# A nanobody against a secreted protein from Actinomycetes

The target is a secreted protein from Actinomycetes, or possibly one domain of it: MTRLVNLAPVGRSGQPARGWTVDGHDDDPDAPIDCGDTSRADPSPAAVSGDIYYCSPSAAGADACWPTPQARRMLCLRDPYSATLAALTAQSLVARVSPPRNPVPLGLDLANGDRCRLRDGGAWGSPQNHPDYVGYYSCGPRDIVWAPQNSPTGGIDRTSRRWTVLVGDVTGPLATVPVTTADFVATAP

The starting nanobody, numbered sequentially along its chain: QVQLQESGGGLVQAGGSLRLSCAVSGSTLDDYVVGWYRQAPGKQREFVASIWPGGFTEYRDSVKGRFTISRDNAKNTVYLQMNSLKPEDTAVYYCNALLFVTRGTEEDYDYWGQGTQVTVSS

Computed backbone of the complex, before any changes:
């Protein structure tokens, strides 16, 4: 059975929760991340709480960022399997956002022992026998979760209590692998 | 403790309609992915439909366009409206609630009702 788990590294006051560390080394105020502005902002694709943001560009930002009391300062989770938040400067203050109606996990634990990370904007090409497939998660050096373009579920088959993904490298073959844990993001109480 | 109670099953002729209900007690629907599953004699339990806290719905391909899942948070109840019923829809229908849990906690997250029989005659 697949477990749905909330990662809640930042509280409602914008403070890191117990056990989380904050790293400011990647912050570049002269190249701030784009989390939207006061008229438009996008929620994290993995959010189950309001006011958790998607921030670009892909290499500098993150799929999950929380605002702090300090204006334009965000705490971003880049790796669902680390206990480290990146402190980054956003371009603007941001509008309030509701979580997406259909969130997709930030991280997946697979029954084969793999840990997969949502990879927005990755350019993996297509698997040999599925030229219409795109990648949704990176599961290691070569393994990728594949599905047709525009999957509303991030490439996850949720038509069972035991969710599955289609995994392999670009040369194939692809295998159907159960998901044991799916990590979403929330705000700590 | 979370408990689920299905109702609304019965005997109906092919082409008819039924509305199943799943009443949830011991918690609120805001925290759950709620689904309907069915099991015919001698077959494995199969997914029918689900609804997420934000309102996103999913359907088994064979029921798309005929079945509609919906939620009434005030009544803490999920519904499955089943139209254009076929004999192959005959099964026991189960409600399932799947809770989001906090990482590192040991809490129950997967709850099932006792089922309600749906029989579609030709």

Every structure and binding effect described here is computed, not measured.

## The CDR2 turn and the base of CDR3

The binder's L99, in CDR3, only grazes the target's L4. Will the target be predicted to bind less tightly after L to Q at position 99? No, more tightly, and this mutant becomes the incumbent, the design to beat. Glutamine also just grazes L4, while the binder's R103 gains a salt bridge to the target's D109. A polar side chain may suit a position so little involved in packing.

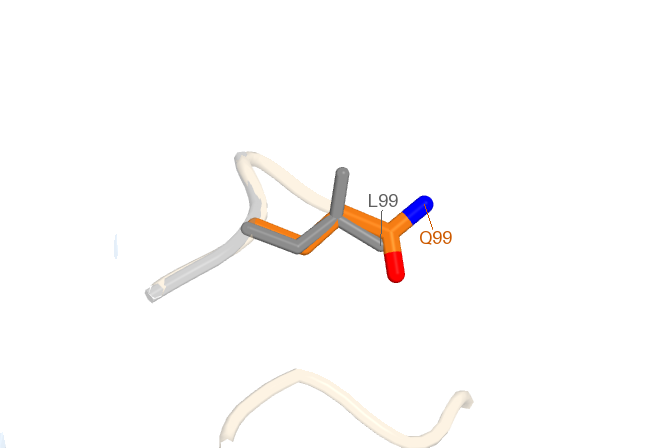
L to Q at position 99, with no target residue near enough to draw; close-ups show old side chains in gray, new ones in orange and target residues in blue. In every panel, a dashed line is a polar contact in that particular model; a bond that most other predictions lack is treated as absent in the text.

The binder's F56, in CDR2, rests against the target's N102, while E106 in CDR3 has no steady partner. For predicted binding, is the mutant with F to L at position 56 and E to R at position 106 an upgrade or a downgrade? A steep downgrade, with no reliable placement on the target. Losing the flat ring could matter, as could adding positive charge near an arginine-rich surface.

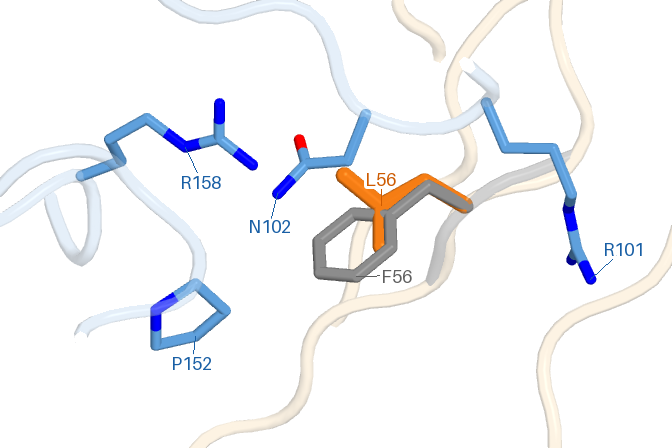
F to L at position 56, overlaid on the earlier pose, with target R101, N102 and R158.

In CDR2, G54 brushes the target's R101 and G55 makes a backbone hydrogen bond to it. Do G to F at position 54 and G to P at position 55 weaken or strengthen the modelled grip? They weaken it greatly, and no dependable complex emerges. Glycine permits backbone angles that other residues resist, so this turn may need one or both glycines.

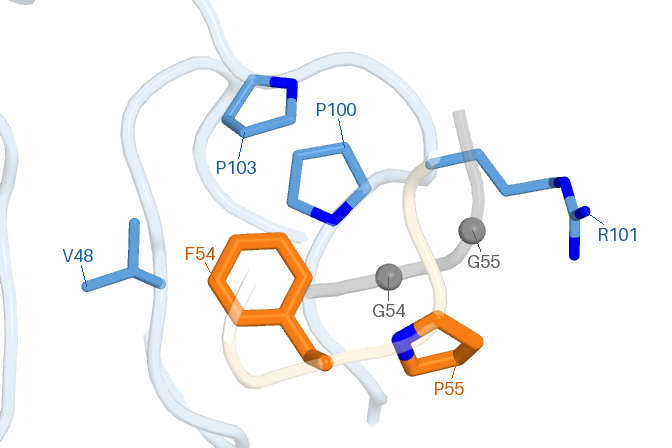
G to F at position 54 and G to P at position 55, with target V48, R101 and P103.

The binder's F56 meets the target's N102, and L98 in CDR3 meets the target's L4. What happens to predicted affinity with F to Y at position 56 and L to M at position 98? It rises, and both edits join the incumbent. Tyrosine touches the target's R101 as well as N102, and methionine reaches L4, R161 and W163, although the bridge from binder R103 to target D109 disappears. Either edit could be responsible: one adds a polar rim to a ring, and the other offers a longer, more pliable chain.

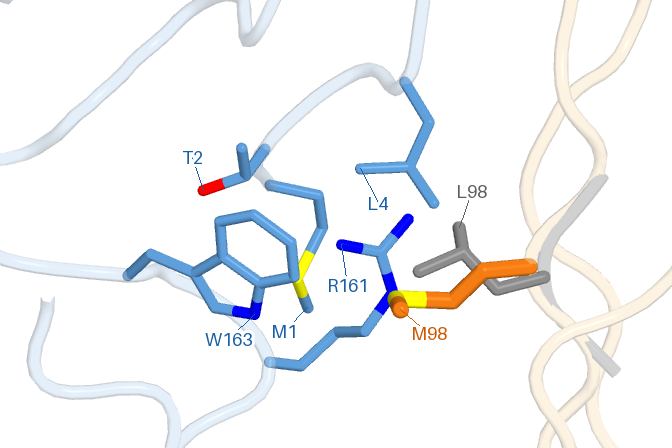
L to M at position 98, with target L4, R161 and W163.

The binder's M98 now nestles among the target's L4, R161 and W163. Does M to Y at position 98 improve the modelled fit? No, predicted binding worsens sharply. Tyrosine keeps L4 and R161 but loses W163, and the framework's Y37 leaves the target's S160. A rigid ring probably cannot follow methionine's path into this recess.

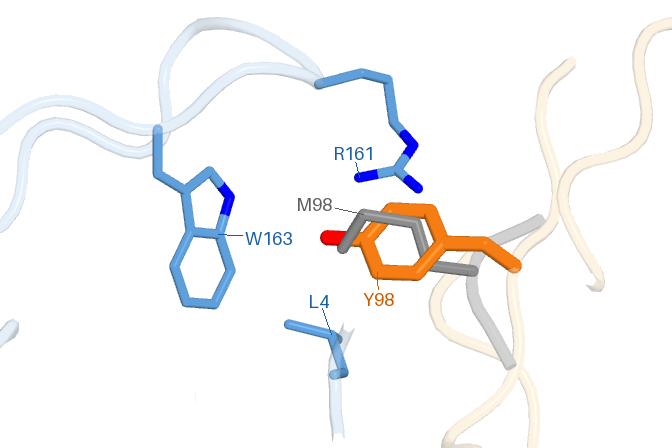
M to Y at position 98, with target L4, R161 and W163.

## Contacts across the binding loops

The binder's Y56 lies against target R101 and N102, and its V101 pairs backbones with target L4 and N6. Its N96 skims the target's R161, with which D110 forms a salt bridge. Is the target predicted to be held more firmly with Y to P at position 56, N to L at position 96, V to W at position 101 and D to E at position 110? No, far less firmly, and the placement becomes uncertain. Proline could distort CDR2, or tryptophan could crowd the paired strands, but no edit can be singled out.

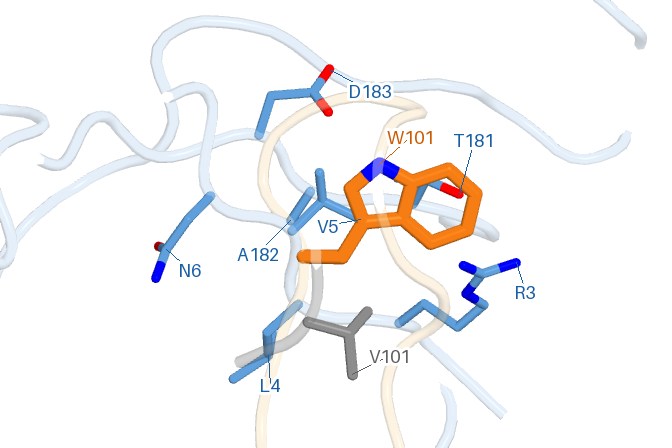
V to W at position 101, overlaid on the earlier pose, with target R3, L4, V5 and N6.

The binder's R103 touches target V5, L7 and Y81 and forms a salt bridge with D183. Its V33, in CDR1, grazes target L4, Y56 meets R101 and N102, and Y109 leans on R3. Will predicted binding loosen after V to T at position 33, Y to F at position 56, R to I at position 103 and Y to L at position 109? Yes, drastically, leaving no trustworthy arrangement. Phenylalanine has already been tolerated at 56, so suspicion falls elsewhere, perhaps on isoleucine's inability to pair with D183.

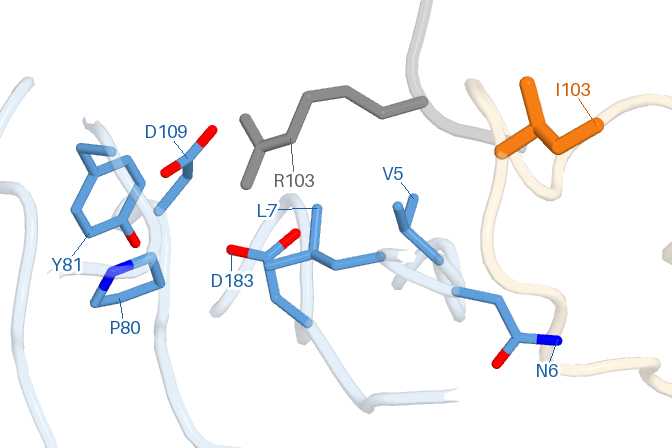
R to I at position 103, overlaid on the earlier pose, with target V5, L7, Y81 and D183.

The binder's F100 sits among target L4, N6, V48 and F184. Its G54 and Y56 engage target R101, Y56 also meets N102, and Y109 touches R3. Is the mutant with G to K at position 54, Y to R at position 56, F to L at position 100 and Y to F at position 109 a predicted upgrade or downgrade? A severe downgrade, without a credible docking position. New positive charges beside the target's R101 could repel it, and leucine may underfill the space around position 100.

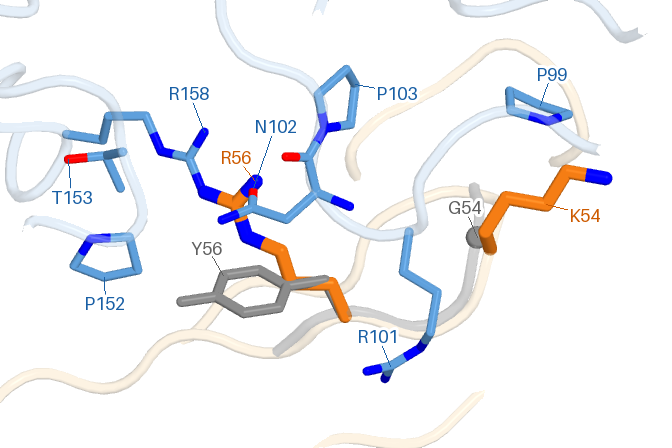
Y to R at position 56 and G to K at position 54, overlaid on the earlier pose, with target R101, N102 and R158.

The binder's G55 and Y56 hold target R101, with Y56 also on N102, while V101 pairs with target L4 and N6 and T102 skims that strand. Do G to I at position 55, Y to S at position 56, V to L at position 101 and T to Y at position 102 weaken or strengthen the computed grip? They weaken it badly, and the binder finds no convincing seat. A branched residue in the turn and the missing ring at 56 are both plausible causes.

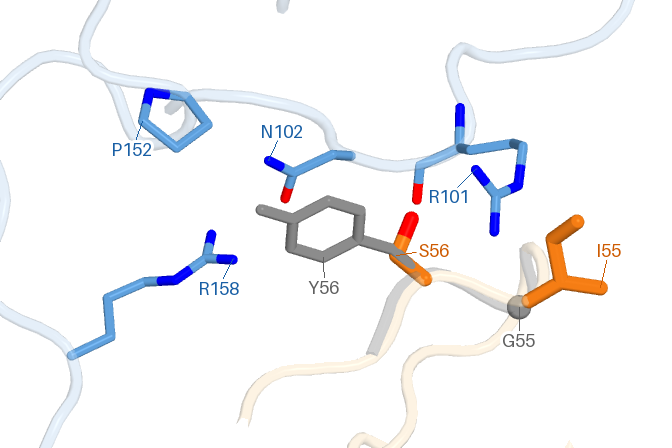
Y to S at position 56 and G to I at position 55, overlaid on the earlier pose, with target R101, N102 and R158.

The binder's G104, in CDR3, makes no lasting contact. What happens to predicted affinity with G to D at position 104? It holds about steady, and the incumbent stays. Aspartate finds no partner either, which probably explains the tolerance. The binder's E58 gains contact with target R158, while R103 leaves target V5 and L7 and T105 loses its hydrogen bond to R3.

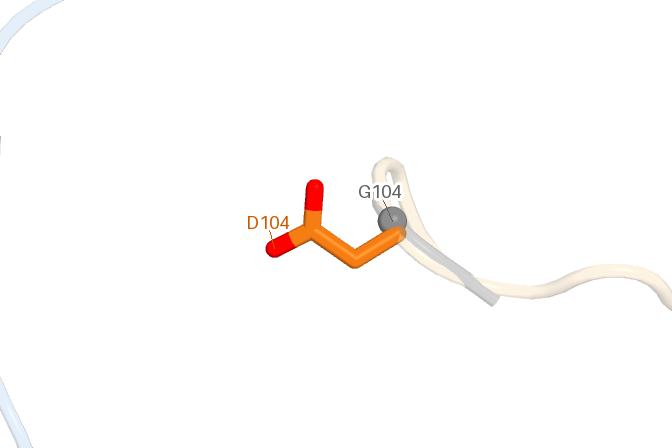
G to D at position 104, with no target residue near enough to draw.

The binder's G54 makes a backbone hydrogen bond to the target's R101. Does G to P at position 54 improve modelled complementarity? No, predicted binding is much worse. Proline reaches the target's V48 and P99, but neither it nor its neighbor G55 bonds to R101. The new packing apparently cannot repay the disturbance to the turn.

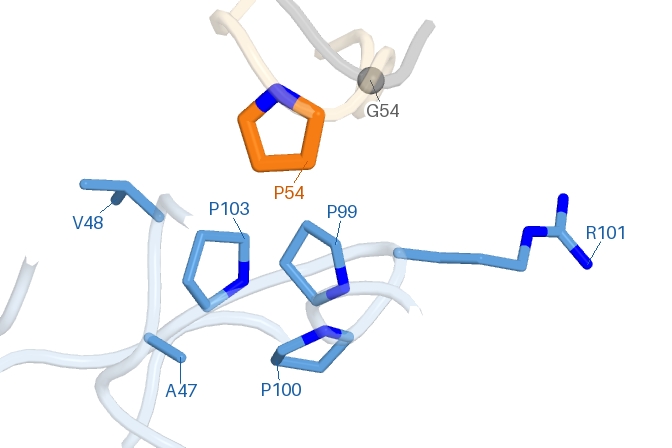
G to P at position 54, with target V48, P99 and R101.

## CDR3 and the target's charged residues

The binder's Y109 leans on target R3, and T105 makes a backbone hydrogen bond to it. Neither D31, in CDR1, nor G104 has a steady partner. Is the target predicted to be held more firmly with D to L at position 31, G to D at position 104, T to S at position 105 and Y to D at position 109? Yes, more firmly, and the incumbent takes all of these edits.

The binder's new D109 keeps touching R3 and adds a salt bridge, while S105 preserves the hydrogen bond. L31 and D104 remain without partners, and R103 leaves target V5 and L7. The new charge pair is an attractive explanation, though only the edit at 104 has been tested alone, to little effect.

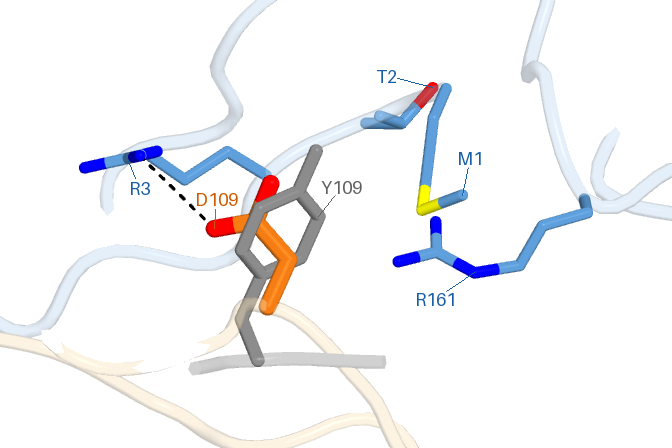
Y to D at position 109, with target M1, T2, R3 and R161.

The binder's M98 contacts target L4, R161 and W163, while R103 bonds to the backbone of target P80 and pairs with D183. Will predicted binding be less tight after M to L at position 98 and R to P at position 103? Yes, less tight. Leucine misses W163, proline touches only V5, and the binder's D109 lets go of target R3. Lost reach and lost charge pairing may both contribute.

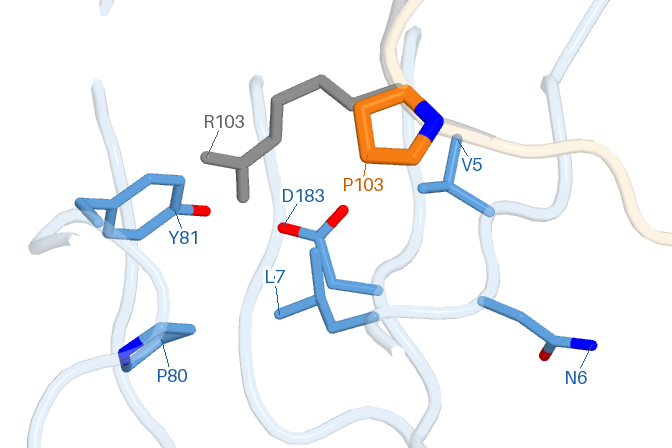
R to P at position 103, with target V5, P80 and D183.

The binder's F100 occupies the patch formed by target L4, N6, V48 and F184. Is F to V at position 100 a predicted upgrade or downgrade? A major downgrade, as this edit alone leaves the complex without a reliable pose. Valine is hydrophobic but probably too short to span the patch, suggesting that the ring is an anchor.

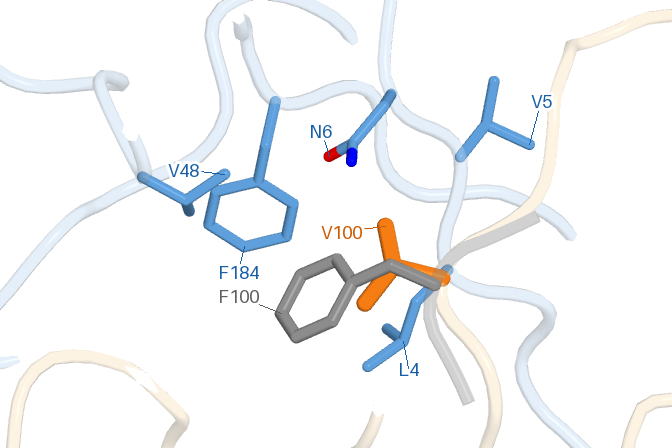
F to V at position 100, with target L4, N6, V48 and F184.

With the binder's M98 against target L4, R161 and W163, and R103 tied to target P80 and D183, do M to F at position 98 and R to W at position 103 weaken or strengthen the modelled grip? They weaken it greatly. Phenylalanine loses W163, as tyrosine does, and tryptophan merely brushes target R3 and V5. Bulk seems a poor substitute for flexibility at one site and charge at the other.

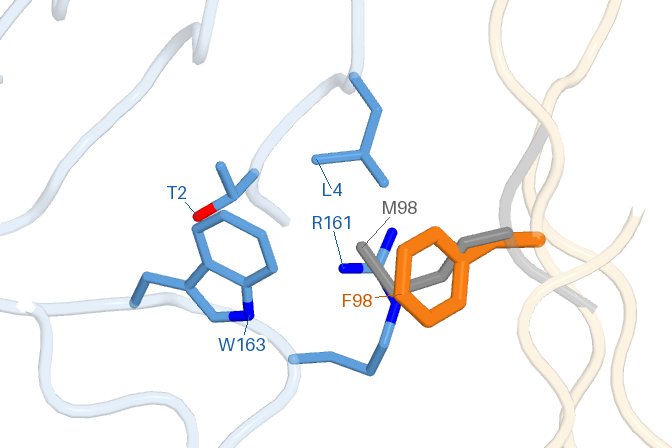
M to F at position 98, with target L4, R161 and W163.

The binder's E58, R103 and D109 pair with target R158, D183 and R3, respectively, while M98 fills the recess by W163. What happens to predicted affinity with E to D at position 58, M to E at position 98, R to F at position 103 and D to T at position 109? It falls steeply. D58 keeps its bridge and E98 forms one with target R161, but E98 abandons L4 and W163, F103 only grazes V5, and T109 has no steady contact. The new bridge apparently cannot offset these losses.

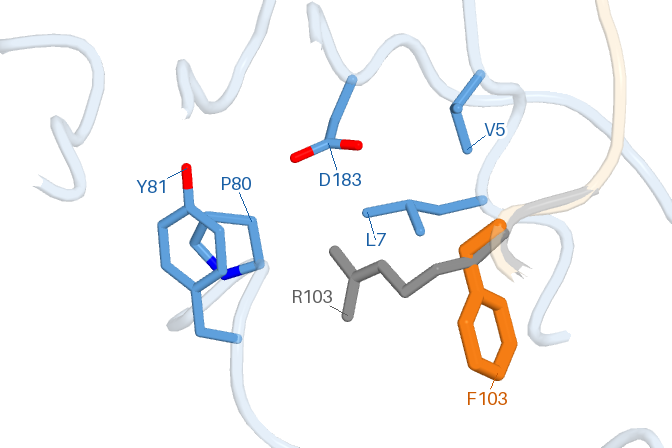
R to F at position 103, with target V5, P80 and D183.

The binder's D110 lies against the target's R161 and forms a salt bridge with it. Does D to I at position 110 improve the modelled fit? No, predicted binding deteriorates sharply. Isoleucine touches the target's M1 instead, and the binder's M98 loses W163. The acid probably both balances R161 and steadies the neighboring packing.

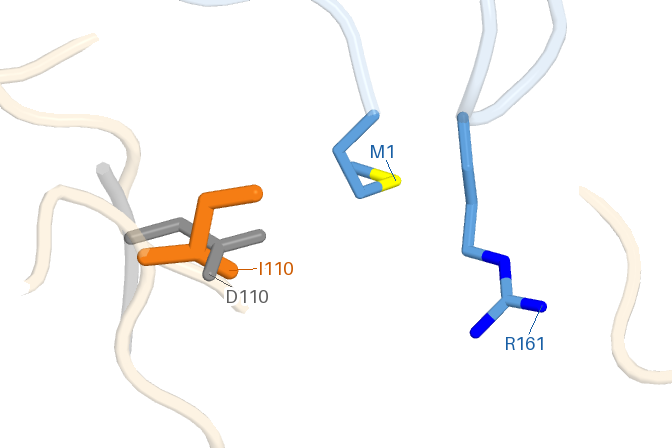
D to I at position 110, with target M1 and R161.

## CDR2 beside the target's R101

The binder's G55 makes a backbone hydrogen bond to the target's R101. Is G to D at position 55 expected to hold the target more firmly than the incumbent does? No, less firmly. The hydrogen bond survives, but no salt bridge appears, and the binder's V101 and D109 lose packing against target R3. The local contacts do not explain the drop, though strain in the turn might.

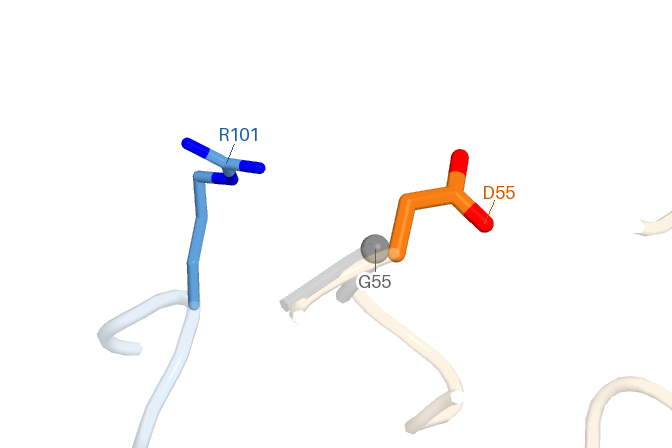
G to D at position 55, with target R101.

## The whole interface

The best design overall is predicted to bind far better than the start, with a confidently modelled interface. It carries L31, Y56, M98, Q99, D104, S105 and D109: QVQLQESGGGLVQAGGSLRLSCAVSGSTLDLYVVGWYRQAPGKQREFVASIWPGGYTEYRDSVKGRFTISRDNAKNTVYLQMNSLKPEDTAVYYCNAMQFVTRDSEEDDDYWGQGTQVTVSS

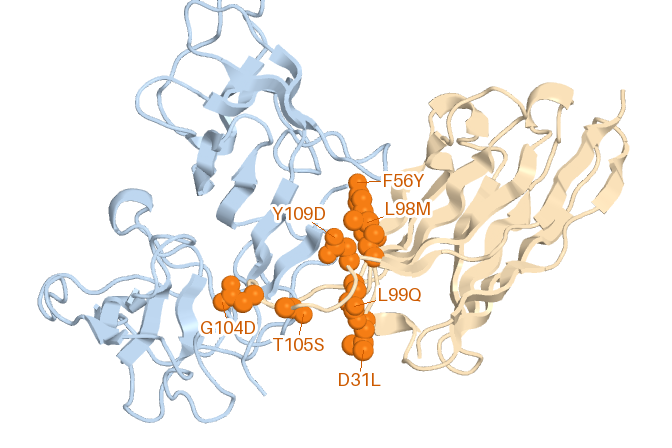
The final complex, with the target in pale blue, the binder in pale orange and the side chains that differ from the start as orange spheres.

The predictions favor a binder whose CDR3 pairs backbones with target L4 and N6 through position 101. Beside it, they favor phenylalanine at 100 against target V48 and F184, and flexible methionine at 98 reaching W163. Around this core they favor matched charges: binder D110 with target R161, and, on less direct evidence, D109 with R3, an acid at 58 with R158, and R103 with D183.

In CDR2, the favored design keeps glycines at 54 and 55 and an aromatic ring at 56 beside target R101 and N102. Its W52, never varied, lies against target P103, R158, W163 and F184. The predictions argue against substituting the turn's glycines, putting rings at 98, shrinking the side chain at 100, or trading salt bridges for hydrophobic bulk.